# Nanobody variants against yeast acyl-CoA-binding protein 2

The target is acyl-CoA-binding protein 2 from Saccharomyces, a member of a family of small helical proteins that carry acyl-CoA esters. The site spans parts of its helices and the adjoining loops, and the binder is a nanobody (VHH).

Target sequence: MVSQLFEEKAKAVNELPTKPSTDELLELYGLYKQATVGDNDKEKPGIFNMKDRYKWEAWEDLKGKSQEDAEKEYIAYVDNLIAKYSS

Starting nanobody sequence: QVQLQESGGGLVQAGGSLRLSCAASGSLSSLDAMGWYRQAPGKQRELVAAISSGGETEYANSVKGRFTISRDNAANTVYLQMNSLKPEDTAVYYCNVQKLLKGLGVASYWGQGTQVTVSS

The predicted pose of the binder on its target:
């Protein structure tokens, strides 16, 4: 179960004035899924489901990371992005 | 803007072979996915084969072992070698290419289609 702080950071990152880069969006997605679900349990999407395929890979790369660690890393990463895009 | 030039279709007897080509041109830095769909009259368009920029391939079960997809990155061209053709392979074959855009958007481009007709 993720914390209230995690939920607040997820909301805050969606309100950034500048859209994060593709790599940043993928990292956010992977950490979010690892924190909320744990290890990736979905089948790899097909080649022409390209957006979902990249998202799946970002989550898959975190396999083995605990939900608690993924939550901590997500929060830290969002804080980094807020600092980056608010300056 | 991406433009697609398809070629290689036609009429062939069952058991024969055809090779489809699709050359992509225009504002290209890289293409992430290339491949073919097909649509027979009265049927939904279905995936035939796809190949990623890293060389991973995907095939419809109905064509595995008979069709081989490949790509030439220098020419931005994708090929479909179709062997052991059957009447049920008769369809219009559409080249599709996709490019990942910033913000996880996807641009998808379609060819005009090329007719493949396999006679018994």
């Amino acid at each position: 179960m993720v914390s209230q702080l995690f939920e607040e950071k997820a909301k805050a990152v969606n309100e950034l004035p500048t859209k994060p880069s593709t790599d940043e969006l993928l990292e956010l997605y992977g950490l979010y899924k690892q924190a909320t679900v744990g290890d990736n349990d979905k089948e790899k999407p097909g080649i022409f489901n390209m957006k979902d395929r990249y998202k799946w890979e970002a989550w898959e790369d975190l396999k083995g990371k605990s939900q608690e660690d993924a939550e901590k890393e997500y929060i830290a990463y969002v804080d980094n992005l807020i600092a980056k895009y608010s300056s | 803007q991406v433009q697609l030039q398809e070629s290689g279709g036609g009429l062939v007897q069952a058991g024969g072979s055809l090779r489809l080509s699709c050359a992509a041109s225009g504002s290209l830095s890289s293409l992430d996915a290339m491949g073919w769909y097909r649509q027979a009259p009265g049927k939904q368009r279905e995936l035939v084969a796809a190949i990623s920029s890293g060389g991973e391939t995907e095939y419809a079960n109905s064509v595995k072992g008979r069709f081989t997809i490949s790509r030439d990155n220098a020419a931005n061209t994708v090929y479909l070698q179709m062997n052991s053709l059957k009447p049920e392979d008769t369809a219009v074959y559409y080249c599709n290419v996709q490019k990942l855009l910033k913000g996880l958007g996807v641009a998808s481009y379609w060819g005009q289609g090329t007719q493949v007709t396999v006679s018994s």

All structures and outcomes here come from computational prediction and assessment of the interface, not from measurement. Numbering is sequential along each chain and follows no antibody scheme.

In the starting model, target loop residue F48 is surrounded by binder A33, Y37, L47, A50, N96 and Q98. Neighboring target I47 meets CDR2, where binder E56 also forms salt bridges with target K44 and R53. In CDR3, L100 rests against target M50 and Y54, and L104 against target T22, L25, L26 and K51. This design is the first lead, and each variant is made from and compared with the current lead.

## Variant 1

L31→R + K102→Y is predicted to improve binding. In CDR1, L31 has no stable contact, whereas R31 forms a salt bridge with target D23, lies against target Y54 and hydrogen-bonds to it through the backbone. In CDR3, K102 only grazes target T22, while Y102 covers target P20 and S21 and hydrogen-bonds to the backbone of K19 and S21. Binder G103 gains a backbone bond to target K19, and binder D32 loses target M50 and Y54.

Both the charge pairing and the ring against proline plausibly help, though their shares cannot be separated. Both mutations are carried forward.

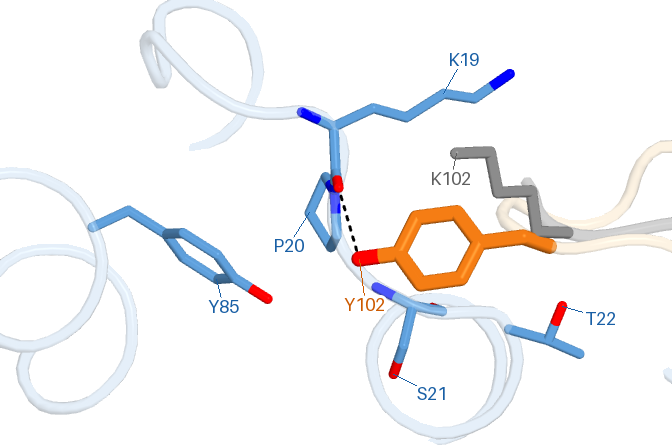
K102→Y beside target K19, P20, S21 and T22, with the old side chain gray, the new one orange and target residues blue. Throughout, dashed lines are the polar contacts of just the one model drawn; the text counts only contacts that most of the models share.

## Variant 2

I51→F + L100→F + L104→I is strongly disfavored by the calculation. No reliable binding pose emerges, so the new contacts are unknown. In the current lead, I51 of CDR2 hardly reaches target I47, while the two CDR3 leucines cover the helical surface around target T22, L26 and M50. Altered side-chain shapes may spoil that fit, but no single mutation can be blamed.

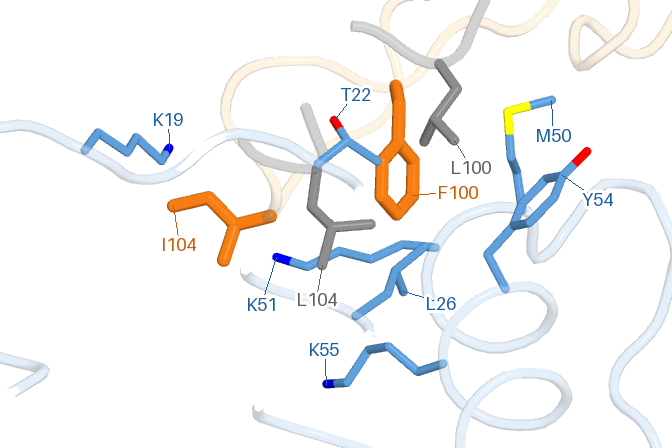
L100→F + L104→I overlaid on the current lead's pose, near target T22, L26, M50 and Y54.

## Variant 3

With L100→N + G103→Y, predicted affinity is much lower, and the nanobody cannot be placed with confidence. Polar asparagine is probably a poor substitute for the leucine against target T22, M50 and Y54. Tyrosine may also crowd the CDR3 segment where the glycine backbone bonds to target K19 and T22. Neither mutation is kept.

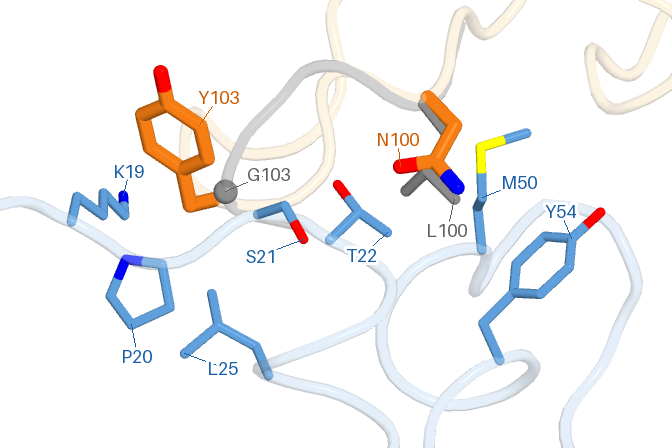
L100→N + G103→Y overlaid on the current lead's pose, near target K19, T22, M50 and Y54.

## Variant 4

R31→G + E56→D + Y102→K comes out behind in the prediction. G31 keeps the backbone bond to target Y54 but has no side chain to lie against it or pair with target D23. K102 gives up the tyrosine's contacts with target K19 to S21, and binder G103 loses its bond to K19. D56 preserves both salt bridges and no longer sits near the like charge of target E57, so positions 31 and 102 are the likelier causes.

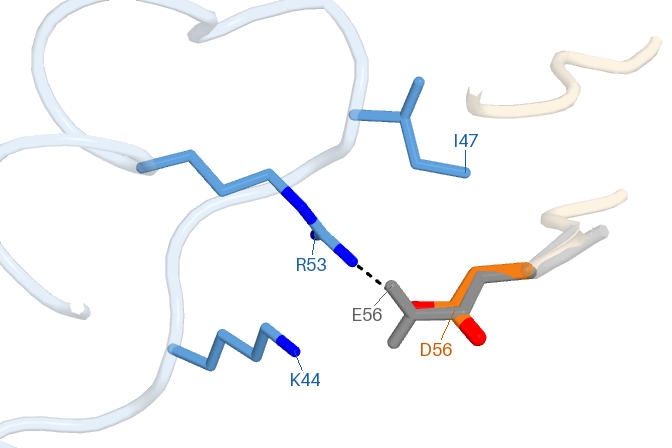
E56→D with target K44, I47 and R53.

## Variant 5

S30→T + E58→T + K99→R is predicted to impair binding severely. Binder positions 30 and 99 make little or no contact before or after. In CDR2, T58 still touches target I47 but lacks the glutamate's hydrogen bond to the I47 backbone and its contact with target G46. Binder R31 also loses its backbone bond to target Y54. These modest changes do not fully explain so large a drop.

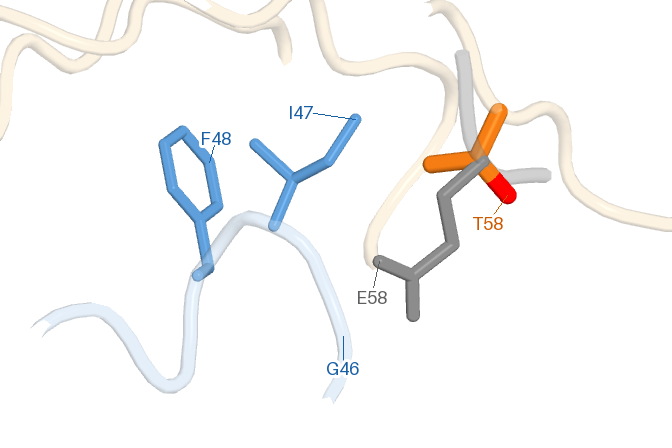
E58→T beside target G46, I47 and F48.

## Variant 6

The calculation strongly disfavors R31→F + G103→T. Uncharged F31 loses the salt bridge to target D23 and finds no lasting contact, although binder D32 returns to target M50 and Y54. T103 touches target K19 instead of hydrogen-bonding to it, and neighboring binder Y102 loses target P20 and its bond to S21. The missing charge and a branched residue disturbing CDR3 may both contribute.

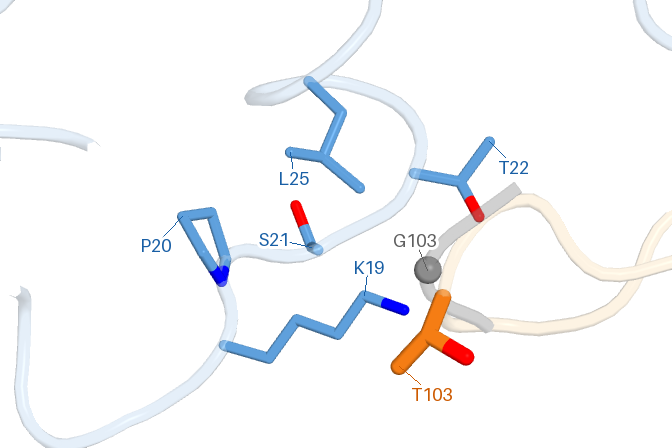
G103→T beside target K19, P20, S21 and T22.

## Variant 7

Predicted affinity is lower with L104→F alone. The ring reaches target Y54 and K55, and its backbone gains a bond to target K51. However, contact with target L25 disappears, as does the bond from binder Y102 to target S21. Flexible leucine appears to fit between these helices better than a flat ring, even one that touches more of the target. L104 stays.

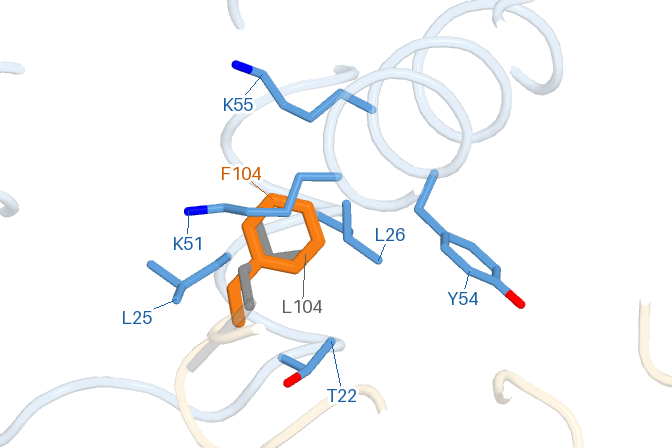
L104→F among target T22, L25, L26, K51, Y54 and K55.

## Variant 8

Predicted affinity is higher with N96→Y alone. At the base of CDR3, both residues contact target F48, and no new partner appears. The likely gain is in the quality of that contact, since tyrosine offers the phenyl ring a broader, less polar surface than a small amide does. Y96 joins R31 and Y102 in the current lead.

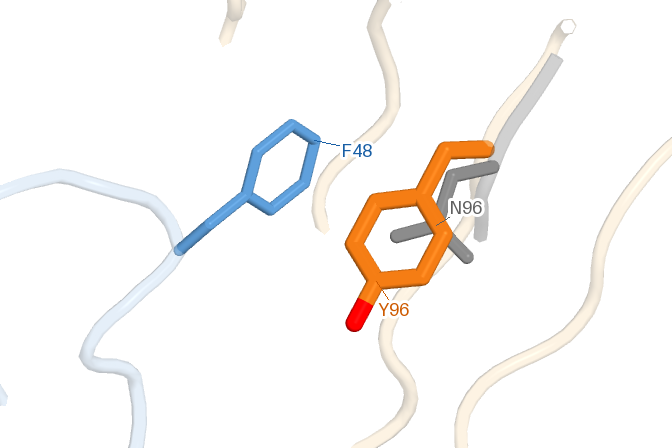
N96→Y next to target F48.

## Variant 9

Y96→W + Y102→H is disfavored by the calculation. W96 still meets target F48. The smaller H102 retains contact with target S21 but loses P20 and the hydrogen bonds to the K19 and S21 backbone, which suggests that tyrosine's reach matters. Binder R31 loses its bond to target Y54, while binder E58 gains contact with target G46 and I47. Tryptophan's own effect remains unresolved, and both tyrosines stay.

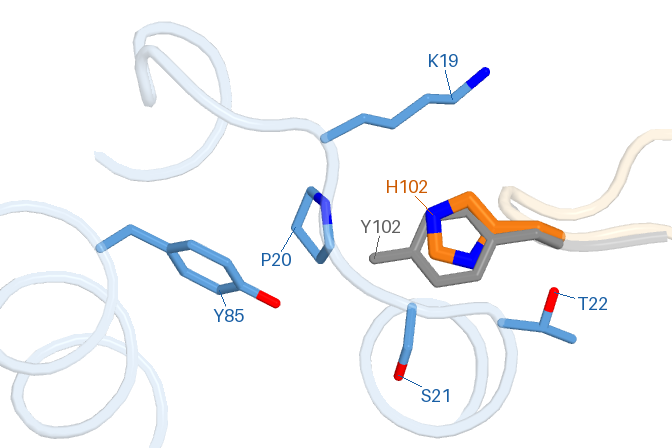
Y102→H near target K19, P20, S21 and T22.

## Variant 10

A33→L + Q98→S comes out far behind in the prediction. S98 keeps contact with target M50 but seems too short to touch target F48 or bond to its backbone, as glutamine does. L33 in CDR1 adds contact with target I47, as do binder E56 and E58, yet binder A50 loses F48. Extra contact at I47 apparently cannot offset a disturbed pocket around F48.

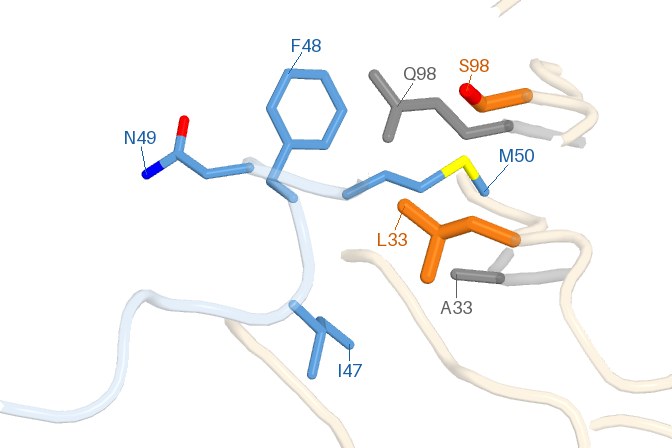
A33→L + Q98→S with target I47, F48, N49 and M50.

## Variant 11

For A33→K + G35→P, predicted affinity is far lower, and the model yields no dependable complex. In the current lead, A33 contacts target F48 and G35 lies at the fringe of the same residue. A long charged side chain may not fit beside that ring, and proline could distort the supporting binder strand.

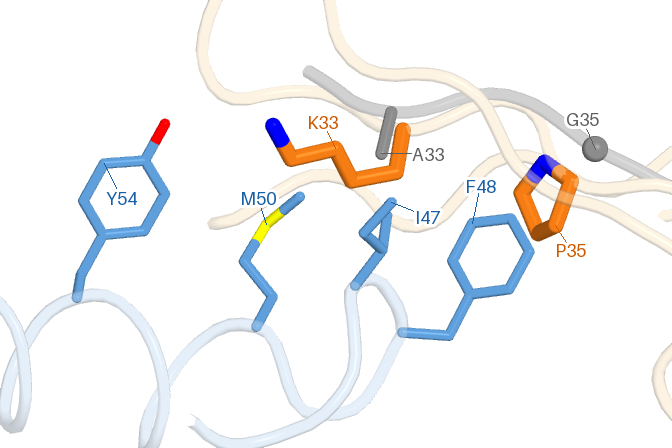
A33→K + G35→P overlaid on the current lead's pose, near target I47, F48 and M50.

## Variant 12

G35→W + T57→I + Q98→N is heavily disfavored by the calculation, with the binding pose left uncertain. Tryptophan may fill space that glycine leaves for target F48, and asparagine may fall short of the F48 backbone that Q98 bonds to. T57 in CDR2 only brushes target I47 in the current lead. None of these effects is isolated.

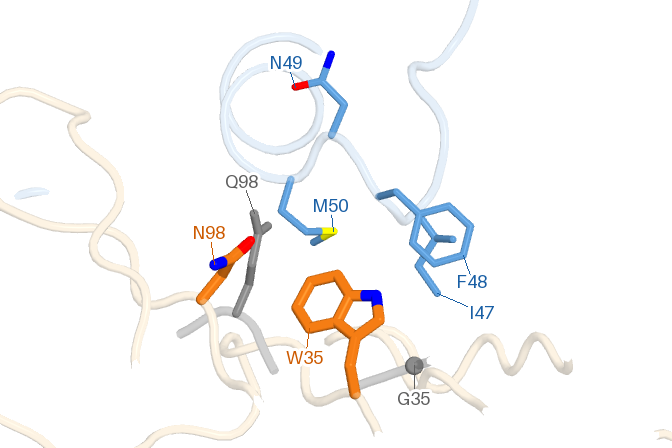
G35→W + Q98→N with target I47, F48, N49 and M50.

## Variant 13

L100→V + L104→Y is predicted to impair binding greatly. The shorter V100 keeps target M50 but loses T22 and Y54. Y104 hydrogen-bonds to target D23 and touches T22 and Y54, leaving the leucine's place against target L25, L26 and K51. Binder R31 loses both D23 and Y54, so the tyrosine may be displacing a useful partner while abandoning a nonpolar patch.

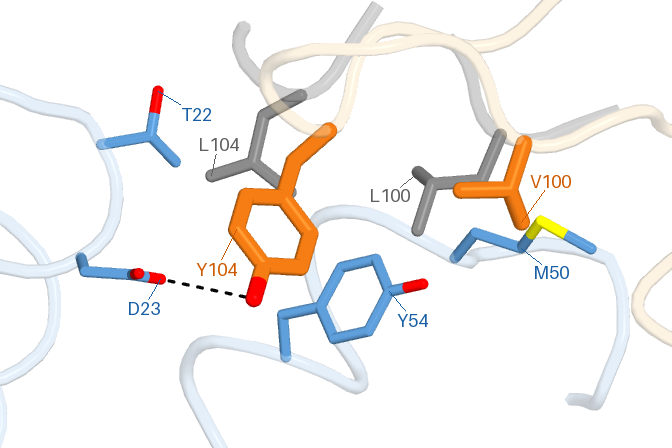
L100→V + L104→Y near target T22, D23, M50 and Y54, with the current lead overlaid on the variant's pose.

## Variant 14

G103→A leaves predicted affinity about the same. Alanine keeps the backbone bond to target T22 and trades the one to target K19 for packing against that residue. Binder R31 loses its backbone bond to target Y54. A methyl group seems to be tolerated here without a clear benefit, and the current lead keeps glycine.

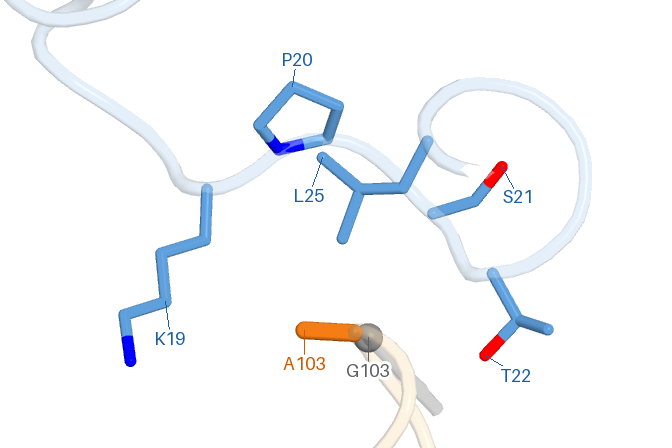
G103→A beside target K19, P20, S21 and T22.

## Variant 15

R31→Y + S52→W + L104→I falls far behind in the prediction. Y31 loses the arginine's hold on target D23 and Y54. W52 in CDR2 spreads over target I47, M50, R53 and Y54, where serine only skims I47. Binder D32 regains M50 and Y54, while binder L100 loses M50. I104 keeps the leucine's partners, so the lost salt bridge or crowding by tryptophan is the more visible explanation, although isoleucine may also carry a cost.

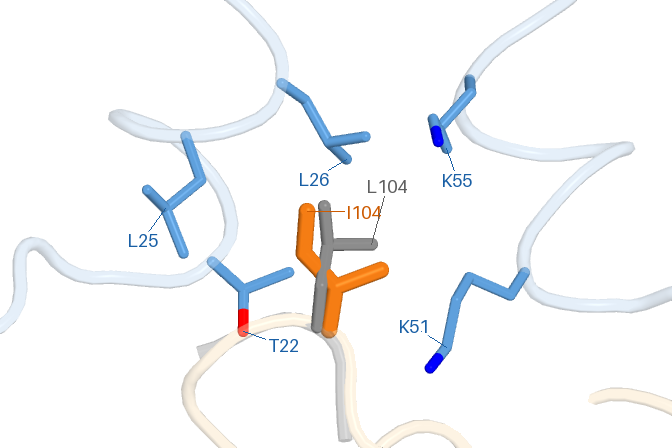
L104→I among target T22, L25, L26 and K51.

## Variant 16

Predicted affinity is much lower for Y102→F + L104→P. Without the hydroxyl, F102 makes no bonds to the target K19 and S21 backbone and only grazes T22. P104 bonds to target K51 through its backbone but loses all of the leucine's packing. Binder L100 and L101 lose target T22, and G103 loses target K19, though Q98 gains a bond to the target M50 backbone. Proline, which lacks a backbone NH, may reshape this stretch of CDR3.

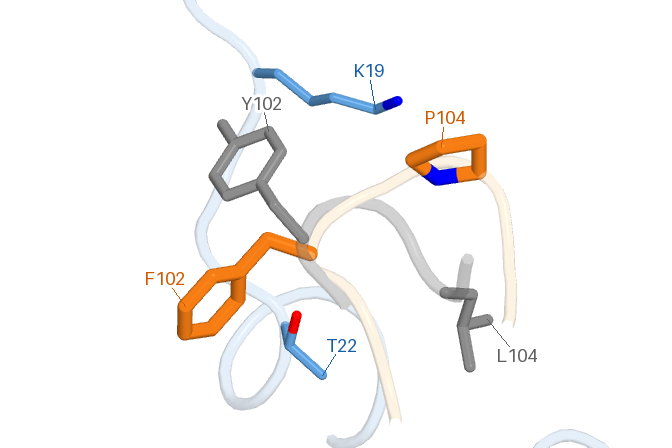
Y102→F + L104→P near target K19 and T22, with the current lead overlaid on the variant's pose.

## Variant 17

G35→D alone is strongly disfavored by the calculation, and no trustworthy pose results. Aspartate would add bulk and a poorly solvated charge beside target F48. Together with the proline and tryptophan variants, this suggests that binder position 35 serves by leaving room, despite making almost no contact.

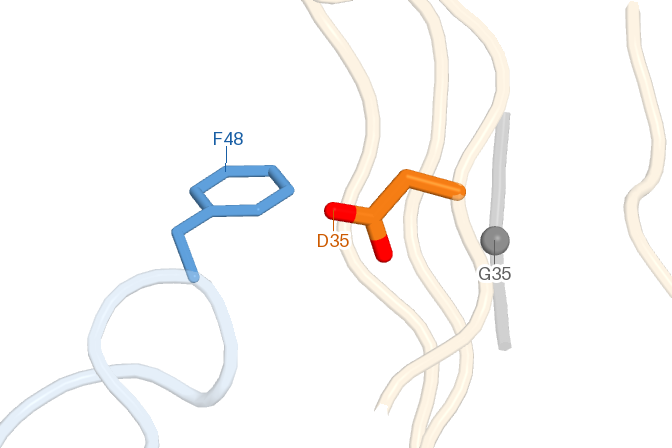
G35→D next to target F48.

## Variant 18

S52→T + Q98→K + G103→A comes out ahead in the prediction. T52, with its extra methyl, rests against target I47, and binder E58 gains contact there too. K98 preserves the glutamine's bond to the target F48 backbone and its contacts with F48 and M50, as suits a long side chain ending in a donor. A103 again touches target K19.

Because alanine alone is neutral, the gain probably involves T52, K98 or the combination. All three mutations are carried forward.

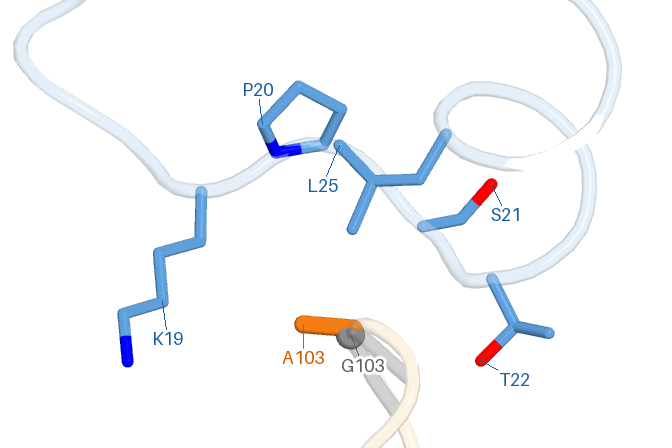
G103→A with target K19, P20, S21, T22 and L25.

## Final design

Variant 18 is the best design overall, with predicted affinity far higher than at the start and a confidently modelled interface. It carries L31→R + S52→T + N96→Y + Q98→K + K102→Y + G103→A.

Final nanobody sequence: QVQLQESGGGLVQAGGSLRLSCAASGSLSSRDAMGWYRQAPGKQRELVAAITSGGETEYANSVKGRFTISRDNAANTVYLQMNSLKPEDTAVYYCYVKKLLYALGVASYWGQGTQVTVSS

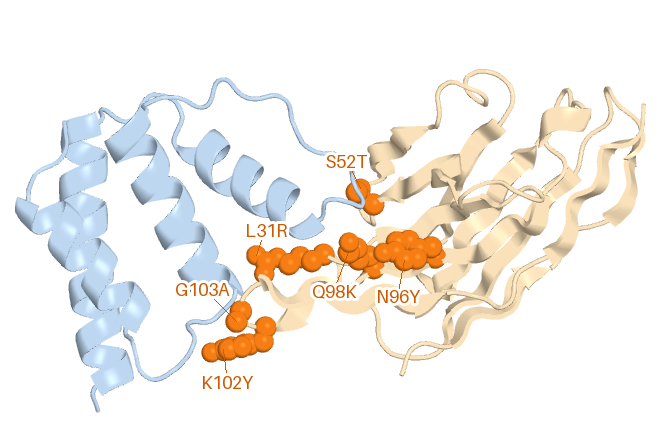
The final complex, with the target pale blue, the binder pale orange and side chains that differ from the start as orange spheres.

## What the target wants from a binder

The predictions favor a largely nonpolar pocket around target F48, with small binder residues at 33, 35 and 50 and walls formed by Y37, L47 and Y96. Single mutations support tyrosine over asparagine at 96 and glycine over aspartate at 35. Position 98 appears to need a long hydrogen-bond donor, glutamine or lysine, that reaches the F48 backbone. Alongside, binder T52 and E58 hold target I47, and an acidic residue at 56 pairs with target K44 and R53.

On the helical surface, the favored designs keep leucine at binder positions 100 and 104. They also place arginine at 31 opposite target D23, tyrosine at 102 against the target K19 to S21 loop, and glycine or alanine at 103.

The predictions disfavor crowding the F48 pocket from 33 or 35, shortening 98, removing the charge at 31 or the hydroxyl at 102, enlarging 103 beyond alanine, and placing an aromatic residue or proline at 104. Most of these cautions rest on combined mutations, so they are less certain than those from G35→D and L104→F.